Substitutions in a nanobody designed against UPF0102 protein HN454_06650

The target is UPF0102 protein HN454_06650, from Gammaproteobacteria.

Target sequence: MKQKAEQTSIAGQQAEQAASLFLQQQGYTLLDQNYRFKGGEIDLILRNNKRLLFAEVRMRNNPHYGDGAESVTYAKQRRISRTALHYLQRHPQFDAYDLRFDVLSATHDGQQYQFNWFKEAFWPGDN

Starting nanobody (VHH), numbered sequentially rather than by an antibody scheme: QVQLVESGGALVQPGGSLRLSCAASGFTSSSDPYRWYRQAPGKEREWVAGISGRGHRTKYEDSVKGRFTISRDDARNTVYLQMNSLKPEDTAVYYCAKLVRQPDDTVKVYWGQGTQVTVSS

In silico complex, binder last:
Amino acid sequence: MKQKAEQTSIAGQQAEQAASLFLQQQGYTLLDQNYRFKGGEIDLILRNNKRLLFAEVRMRNNPHYGDGAESVTYAKQRRISRTALHYLQRHPQFDAYDLRFDVLSATHDGQQYQFNWFKEAFWPGDN
Amino acid sequence: QVQLVESGGALVQPGGSLRLSCAASGFTSSSDPYRWYRQAPGKEREWVAGISGRGHRTKYEDSVKGRFTISRDDARNTVYLQMNSLKPEDTAVYYCAKLVRQPDDTVKVYWGQGTQVTVSS
């Protein structure tokens, strides 16, 4: 039991680390990870030029899944958005940056992680 | 049942204009957000423009700002992409996406089949 819980935590950390590396290979610089505020969490926060990217990383256990990356609930969108606003309040150097909220769905093919990258998955403040 | 159909793609010369349409049918909601994406051969699908479900907020990828305009006609269940000053790098299949809130609060993304835009002399 204890070893299974530790292995599950390690697998989640590995997927997040792989997503971070994938995004850095796309030209992003990692600024923060697992940023928390009032029950919300942002998995990865990165920048590229004047773009500030808030990325949600999701693991897929079922290889036959069609829409996983695109299924972020409105409740989760609101929590991520609130957490991102808190980050911006603490980091005013990013006030003029273009904000982007993406979802990366990870699958593991037995050797490496593969990502489905859904760009501009949602926008905060839609009333 | 539900369907998105893009149209208006064509072959045009550099500097030309096109208007793409994305007609939605069978949906019970008419105020969902839309996005336009494009995909050139051998490349990842890239976001181009978006319009919100309310307030007519719009956003554009930097490379198309000032040249492309997204708009919507909710009475006709249609979203448009006006493309001006077209360049060869705009050559791609253009896809419309509709982001529909489901009864269980999840968001499902519906895609059209795409329309080909080719900008070439």

Every structure and binding effect here is predicted by computer, and none is measured.

1. Would ordering V109L, in CDR3, give us a better binder than the starting design? Result: No, it is predicted to be far worse. The binder's Val109 rests against the target's Phe118, and with leucine there the nanobody finds no reliable placement. Leucine is also hydrophobic, but it is longer and branches farther from the backbone, so this contact may depend on shape. The starting design remains the running best.

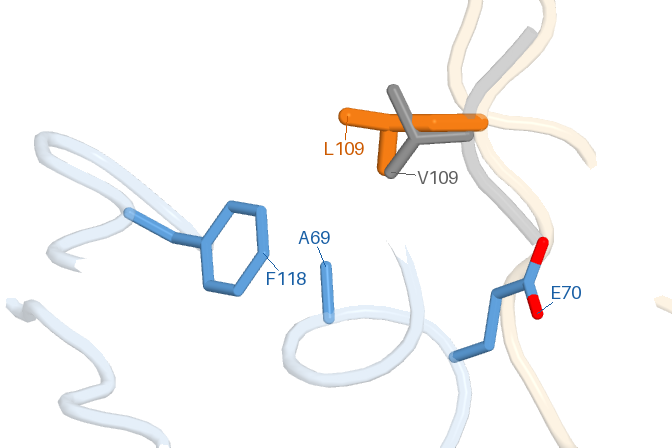
V109L is shown near target Ala69, Glu70 and Phe118, with the old side chain gray, the new one orange and the target's residues blue. Here and below, any dashes link polar atoms that lie close in one sampled model; the description keeps to bonds found in a majority of the models.

2. How would K59I/D105I change the binder's engagement with the target? Result: Predicted engagement weakens sharply. In CDR2, Lys59 forms salt bridges with target Asp98 and Glu120, hydrogen bonds to the backbone of target Leu99, and lies against Glu120 and Trp123. In CDR3, Asp105 rests on target Tyr74 and hydrogen bonds to the backbone there and at Ala75. Isoleucine side chains offer neither charge nor hydrogen bonds, which may be why the variant has no convincing pose, though either substitution could be responsible.

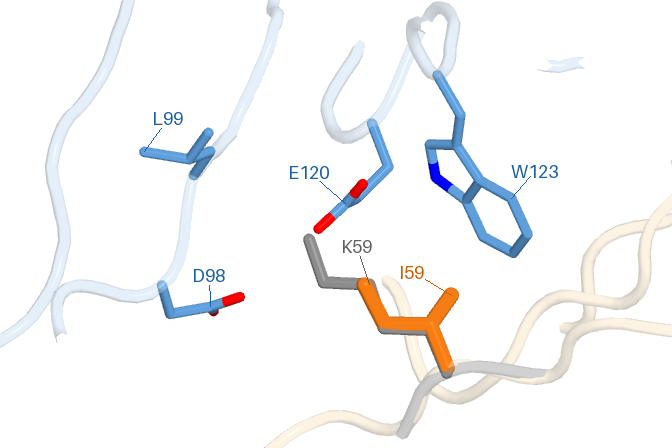
K59I is shown in an overlay of the two designs, with target Asp98, Leu99, Glu120 and Trp123.

3. What does P33I/K108E do to how well the binder recognises the target? Result: Modelled recognition suffers badly. The binder's Pro33, in CDR1, has no lasting contact, and its Lys108, in CDR3, only grazes target Asp67 and Glu70, yet the variant cannot be placed with confidence. A glutamate might be repelled by those acidic residues, or removing proline might loosen CDR1. We cannot separate the two here.

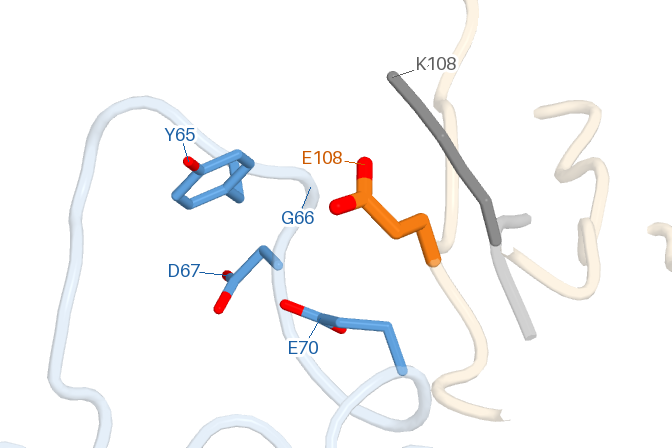
K108E is shown with target Tyr65, Gly66, Asp67 and Glu70.

4. Would I51R/R54Y, both in CDR2, give us a better binder? Result: No, the prediction is a roughly equivalent one. Binder position 51 only brushes target Trp123, whether it holds isoleucine or arginine. The binder's Arg54 has a glancing contact with target Asn127, and tyrosine finds no steady partner. Both side chains seem peripheral, and we keep the starting design.

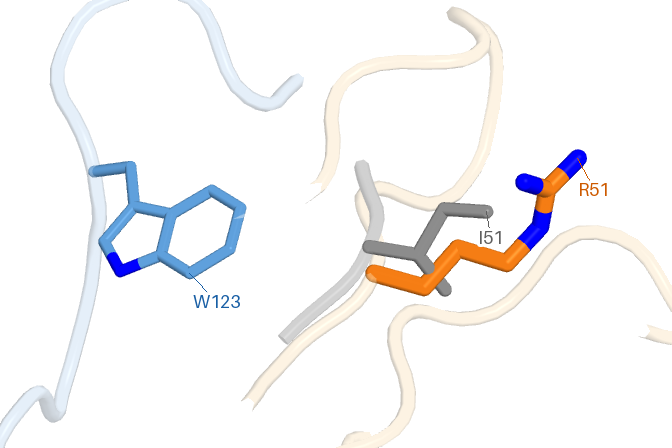
I51R is shown with target Trp123.

5. How would K59Y alone change engagement? Result: It greatly weakens computed engagement. Tyrosine could in principle stack on target Trp123, but no dependable complex emerges. This single substitution shows that the binder's Lys59 matters in its own right. A flexible, positive side chain probably suits target Asp98 and Glu120 in a way that neither tyrosine nor the earlier isoleucine can.

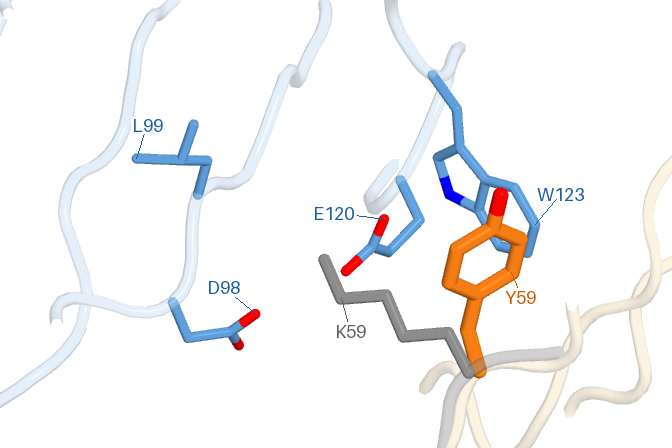
K59Y is shown in an overlay of the two designs, with target Asp98, Leu99, Glu120 and Trp123.

6. What is the effect of L99E/T106G, both in CDR3, on recognition? Result: Predicted recognition suffers. The binder's Leu99 only skims target Ala121, and glutamate adds faint contacts with Ser71 and Tyr74. Binder position 106 stays in light contact with target Thr73 and now also brushes Tyr74. The larger changes lie elsewhere. In CDR1, Pro33 gains contact with target Trp123, and Arg35 with target Ala121. In the framework, however, Tyr37 loses its hold on target Phe118 and Lys119, and Glu61 loses its salt bridge to target Arg51. The losses apparently outweigh the gains, and the starting design stays.

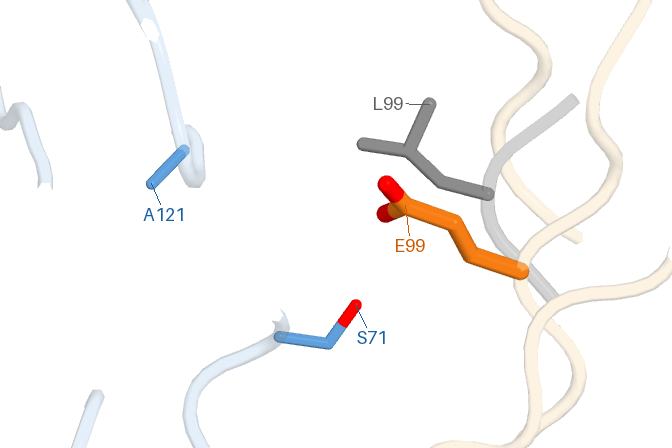
L99E is shown with target Ser71 and Ala121.

7. Would ordering P33R/R54K improve on what we have? Result: Yes, it is predicted to be a better binder. Where proline had no steady partner, the binder's Arg33 hydrogen bonds to target Tyr74, forms a salt bridge with target Asp126, and lies against both. Binder position 54 merely gives up its faint contact with target Asn127. Elsewhere, binder Leu99 settles against target Phe118 and binder Asp105 against target Thr73, although framework Asp62 comes close to the similarly charged target Asp98. The contacts point to the reach and charge of Arg33, but neither substitution is tested alone. Both enter the running best.

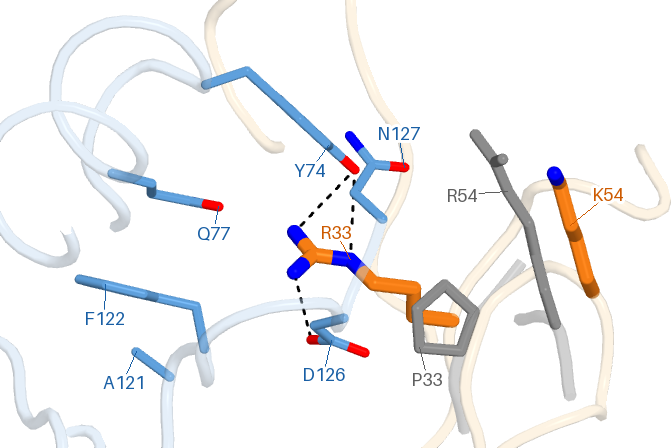
P33R/R54K is shown with target Tyr74, Gln77, Ala121, Phe122, Asp126 and Asn127.

8. How would R35L/R101M change this new design's engagement? Result: Modelled engagement becomes far weaker. In CDR1, Arg35 hydrogen bonds to the backbone of target Glu120, lies on Trp123 and, in this running best, pairs with Asp126. In CDR3, Arg101 rests on target Tyr74, close to the positive target Arg78. Methionine might ease that repulsion, but leucine cannot supply the polar contacts at position 35. That trade may explain why the variant lacks a credible pose.

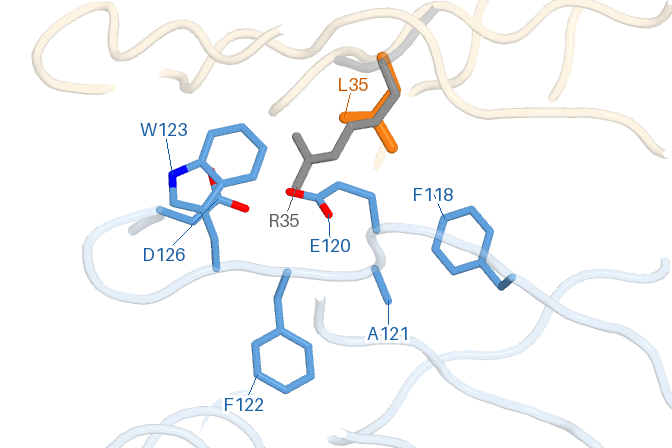
R35L is shown in an overlay of the two designs, with target Phe118, Glu120, Ala121, Phe122, Trp123 and Asp126.

9. How well does the binder recognise the target after R33I/V109E? Result: Recognition is predicted to suffer severely. Isoleucine cannot reproduce the polar bonds from binder Arg33 to target Tyr74 and Asp126, while glutamate puts a charge where binder Val109 meets the hydrophobic target Phe118. Either could account for the absence of a reliable complex, and we keep neither.

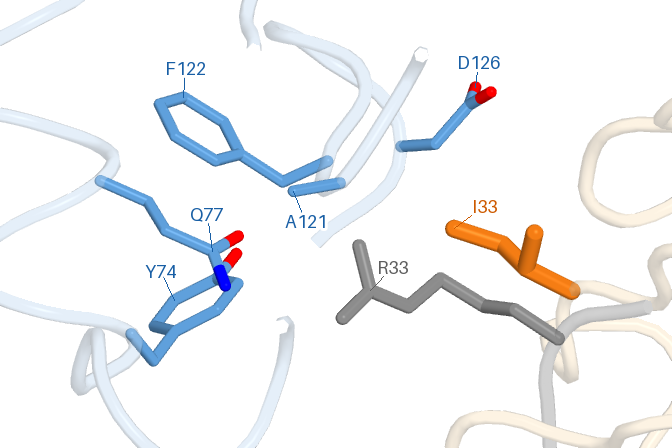
R33I is shown with target Tyr74, Gln77, Ala121, Phe122 and Asp126.

10. Would G53L, in CDR2, give us a better binder? Result: No, we expect a far worse one. The binder's Gly53 makes only slight contact with target Asp126, yet leucine leaves the whole pose uncertain. There may be no room for a side chain, or the loop may need a backbone shape that glycine adopts easily. A residue with little contact is not necessarily free to change.

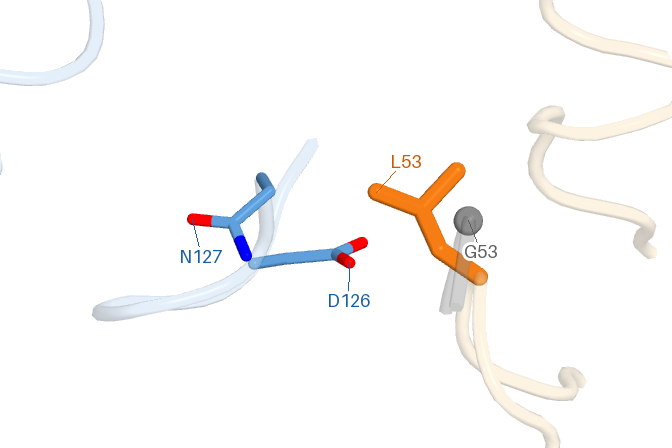
G53L is shown with target Asp126 and Asn127.

11. How would R33V/D105I alter engagement? Result: It sharply weakens predicted engagement. The binder's Arg33 and Asp105 both hold target Tyr74, and with these branched hydrophobic replacements no clear binding arrangement appears. Valine cannot form the salt bridge to target Asp126. Isoleucine could in principle keep the backbone bond to Tyr74, but may fit poorly beside target Thr73 and Ala75. The share of each substitution is unknown.

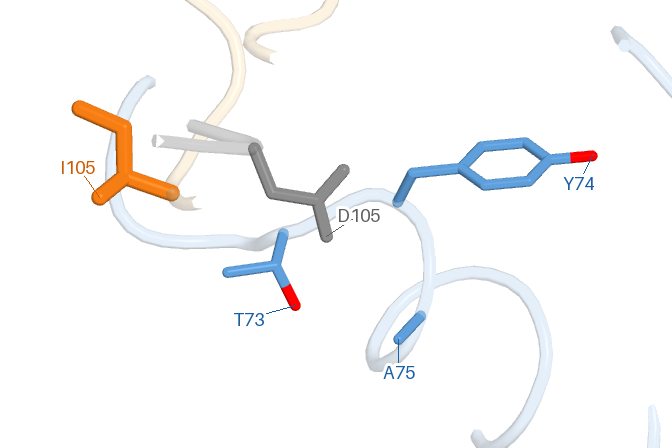
D105I is shown with target Thr73, Tyr74 and Ala75.

12. What does G55R, in CDR2, do for recognition? Result: Computed recognition improves. Neither glycine nor arginine at binder position 55 touches the target consistently, so the contacts do not explain this. Longer-range attraction to the target's acidic residues, or a change in the loop's preferred shape, is only a guess. G55R joins the running best.

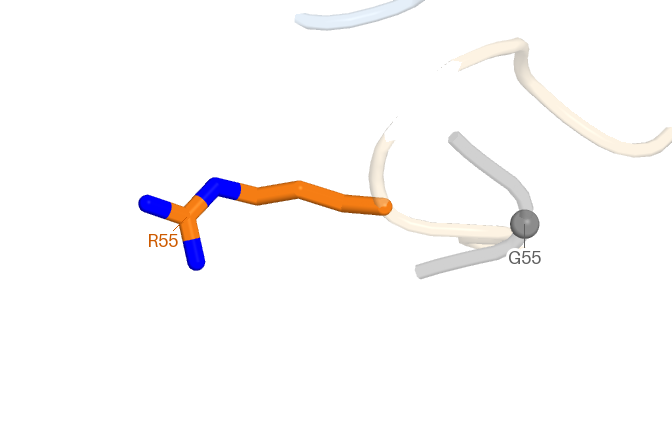
G55R is shown in an overlay of the two designs, with no target residue near enough to draw.

13. Would ordering V100S/Q102R, both in CDR3, give us a better binder than we have now? Result: Yes, the prediction is a better binder. Neither original residue has a steady contact. Now binder Ser100 brushes target Tyr74, and binder Arg102 forms a salt bridge with target Glu70. That glutamate also gains a salt bridge from binder Lys108 and packing from binder Val107, while binder Arg33 adds a hydrogen bond to the backbone of target Ala121. CDR3 seems to gather around Glu70, though the serine may contribute by reshaping the loop. Both substitutions are carried forward.

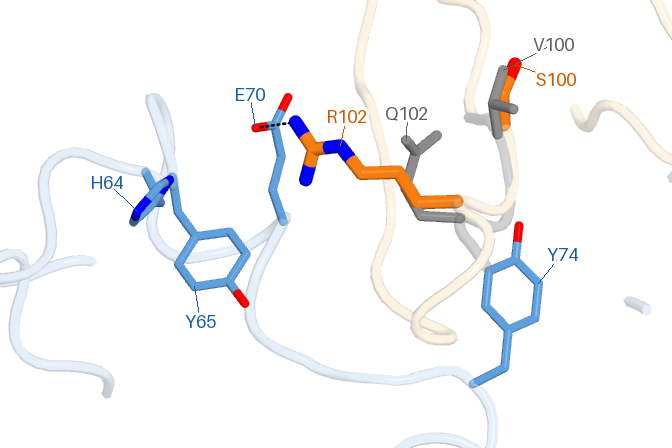
V100S/Q102R is shown with target His64, Tyr65, Glu70 and Tyr74.

14. How would R35V/S52N change engagement? Result: Engagement is predicted to weaken greatly. The binder's Arg35 now bonds to the target backbone at Glu120 and Ala121, besides meeting Trp123 and Asp126. Ser52, in CDR2, also sits against target Asp126. Valine lacks arginine's reach and charge, and asparagine may crowd the aspartate, so either could leave the variant without a trustworthy pose.

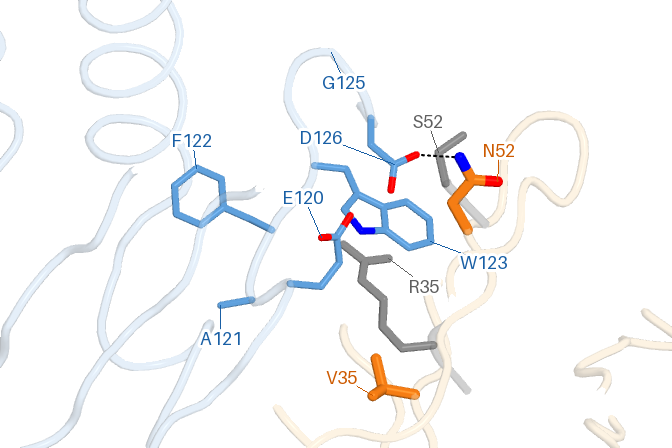
R35V/S52N is shown with target Glu120, Ala121, Phe122, Trp123, Gly125 and Asp126.

15. What happens to recognition with K59Y/D105W? Result: Modelled recognition suffers heavily. The binder's Lys59 still pairs with target Glu120, lies on Trp123 and bonds to the target backbone at Leu99. Tyrosine there was enough to unsettle the complex in variant 5, and this complex is likewise uncertain. Tryptophan may be too bulky beside target Thr73 and Tyr74, but we can only say that it brings no rescue.

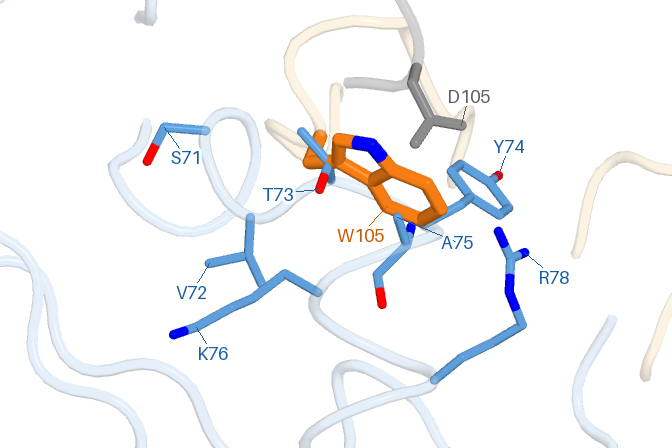
D105W is shown in an overlay of the two designs, with target residues including Thr73, Tyr74, Ala75 and Arg78.

16. Would R35K/D104Y give us a better binder? Result: No, it is predicted to be far worse. Lysine keeps the charge of binder Arg35 but lacks its flat guanidinium group, which can donate hydrogen bonds in several directions and lie against a ring such as target Trp123. That may explain why no convincing placement is found. However, binder Asp104, which only grazes target Thr73, could matter for the shape of CDR3.

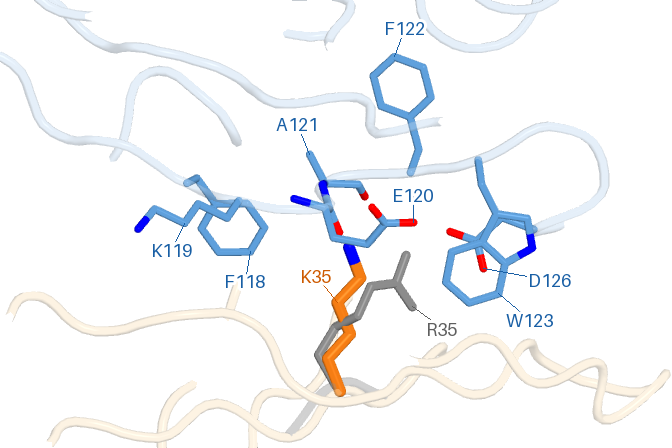
R35K is shown in an overlay of the two designs, with target residues including Glu120, Ala121, Trp123 and Asp126.

The best design overall carries P33R/R54K/G55R/V100S/Q102R, from variants 7, 12 and 13. It is predicted to be a far better binder than the start, and its interface is modelled with confidence.

Final sequence: QVQLVESGGALVQPGGSLRLSCAASGFTSSSDRYRWYRQAPGKEREWVAGISGKRHRTKYEDSVKGRFTISRDDARNTVYLQMNSLKPEDTAVYYCAKLSRRPDDTVKVYWGQGTQVTVSS

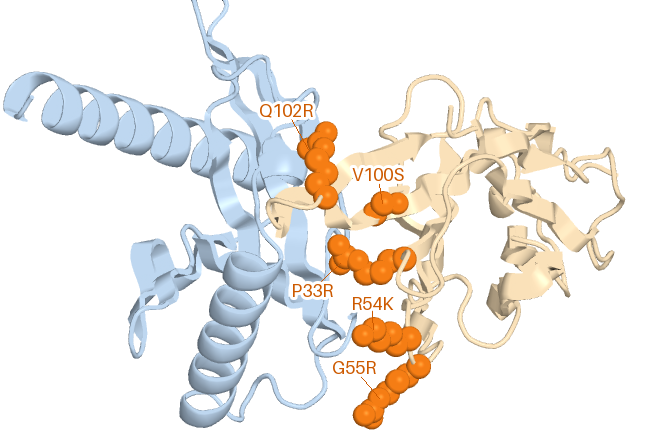
The whole final complex is shown with the target pale blue, the binder pale orange and the side chains that differ from the start as orange spheres.

So what does this target want from a binder? The predictions favor long, positive side chains facing its acidic residues: binder Arg33 and Arg35 at target Asp126, binder Lys59 at target Glu120, and binder Arg102 and Lys108 at target Glu70. Of these, only Lys59 is tested by a single substitution. Arginine is also favored at binder position 55, without an evident partner. The preference for charge is local, since framework Glu46 and Glu61 pair with target Lys119 and Arg51, respectively.

The predictions also favor covering the target's aromatic rings. Target Phe118 takes the hydrophobic Leu99, Val109 and Trp111 of the binder, target Tyr74 takes its Arg33, Arg101, Asp105 and Val107, and target Trp123 takes its Arg35 and Lys59.

The clearest things to avoid in the binder are leucine in place of Gly53 or Val109 and tyrosine in place of Lys59. Every variant that replaces its Arg33, Arg35 or Asp105 also fares far worse, although always with a second substitution present, so the predictions favor keeping those residues too.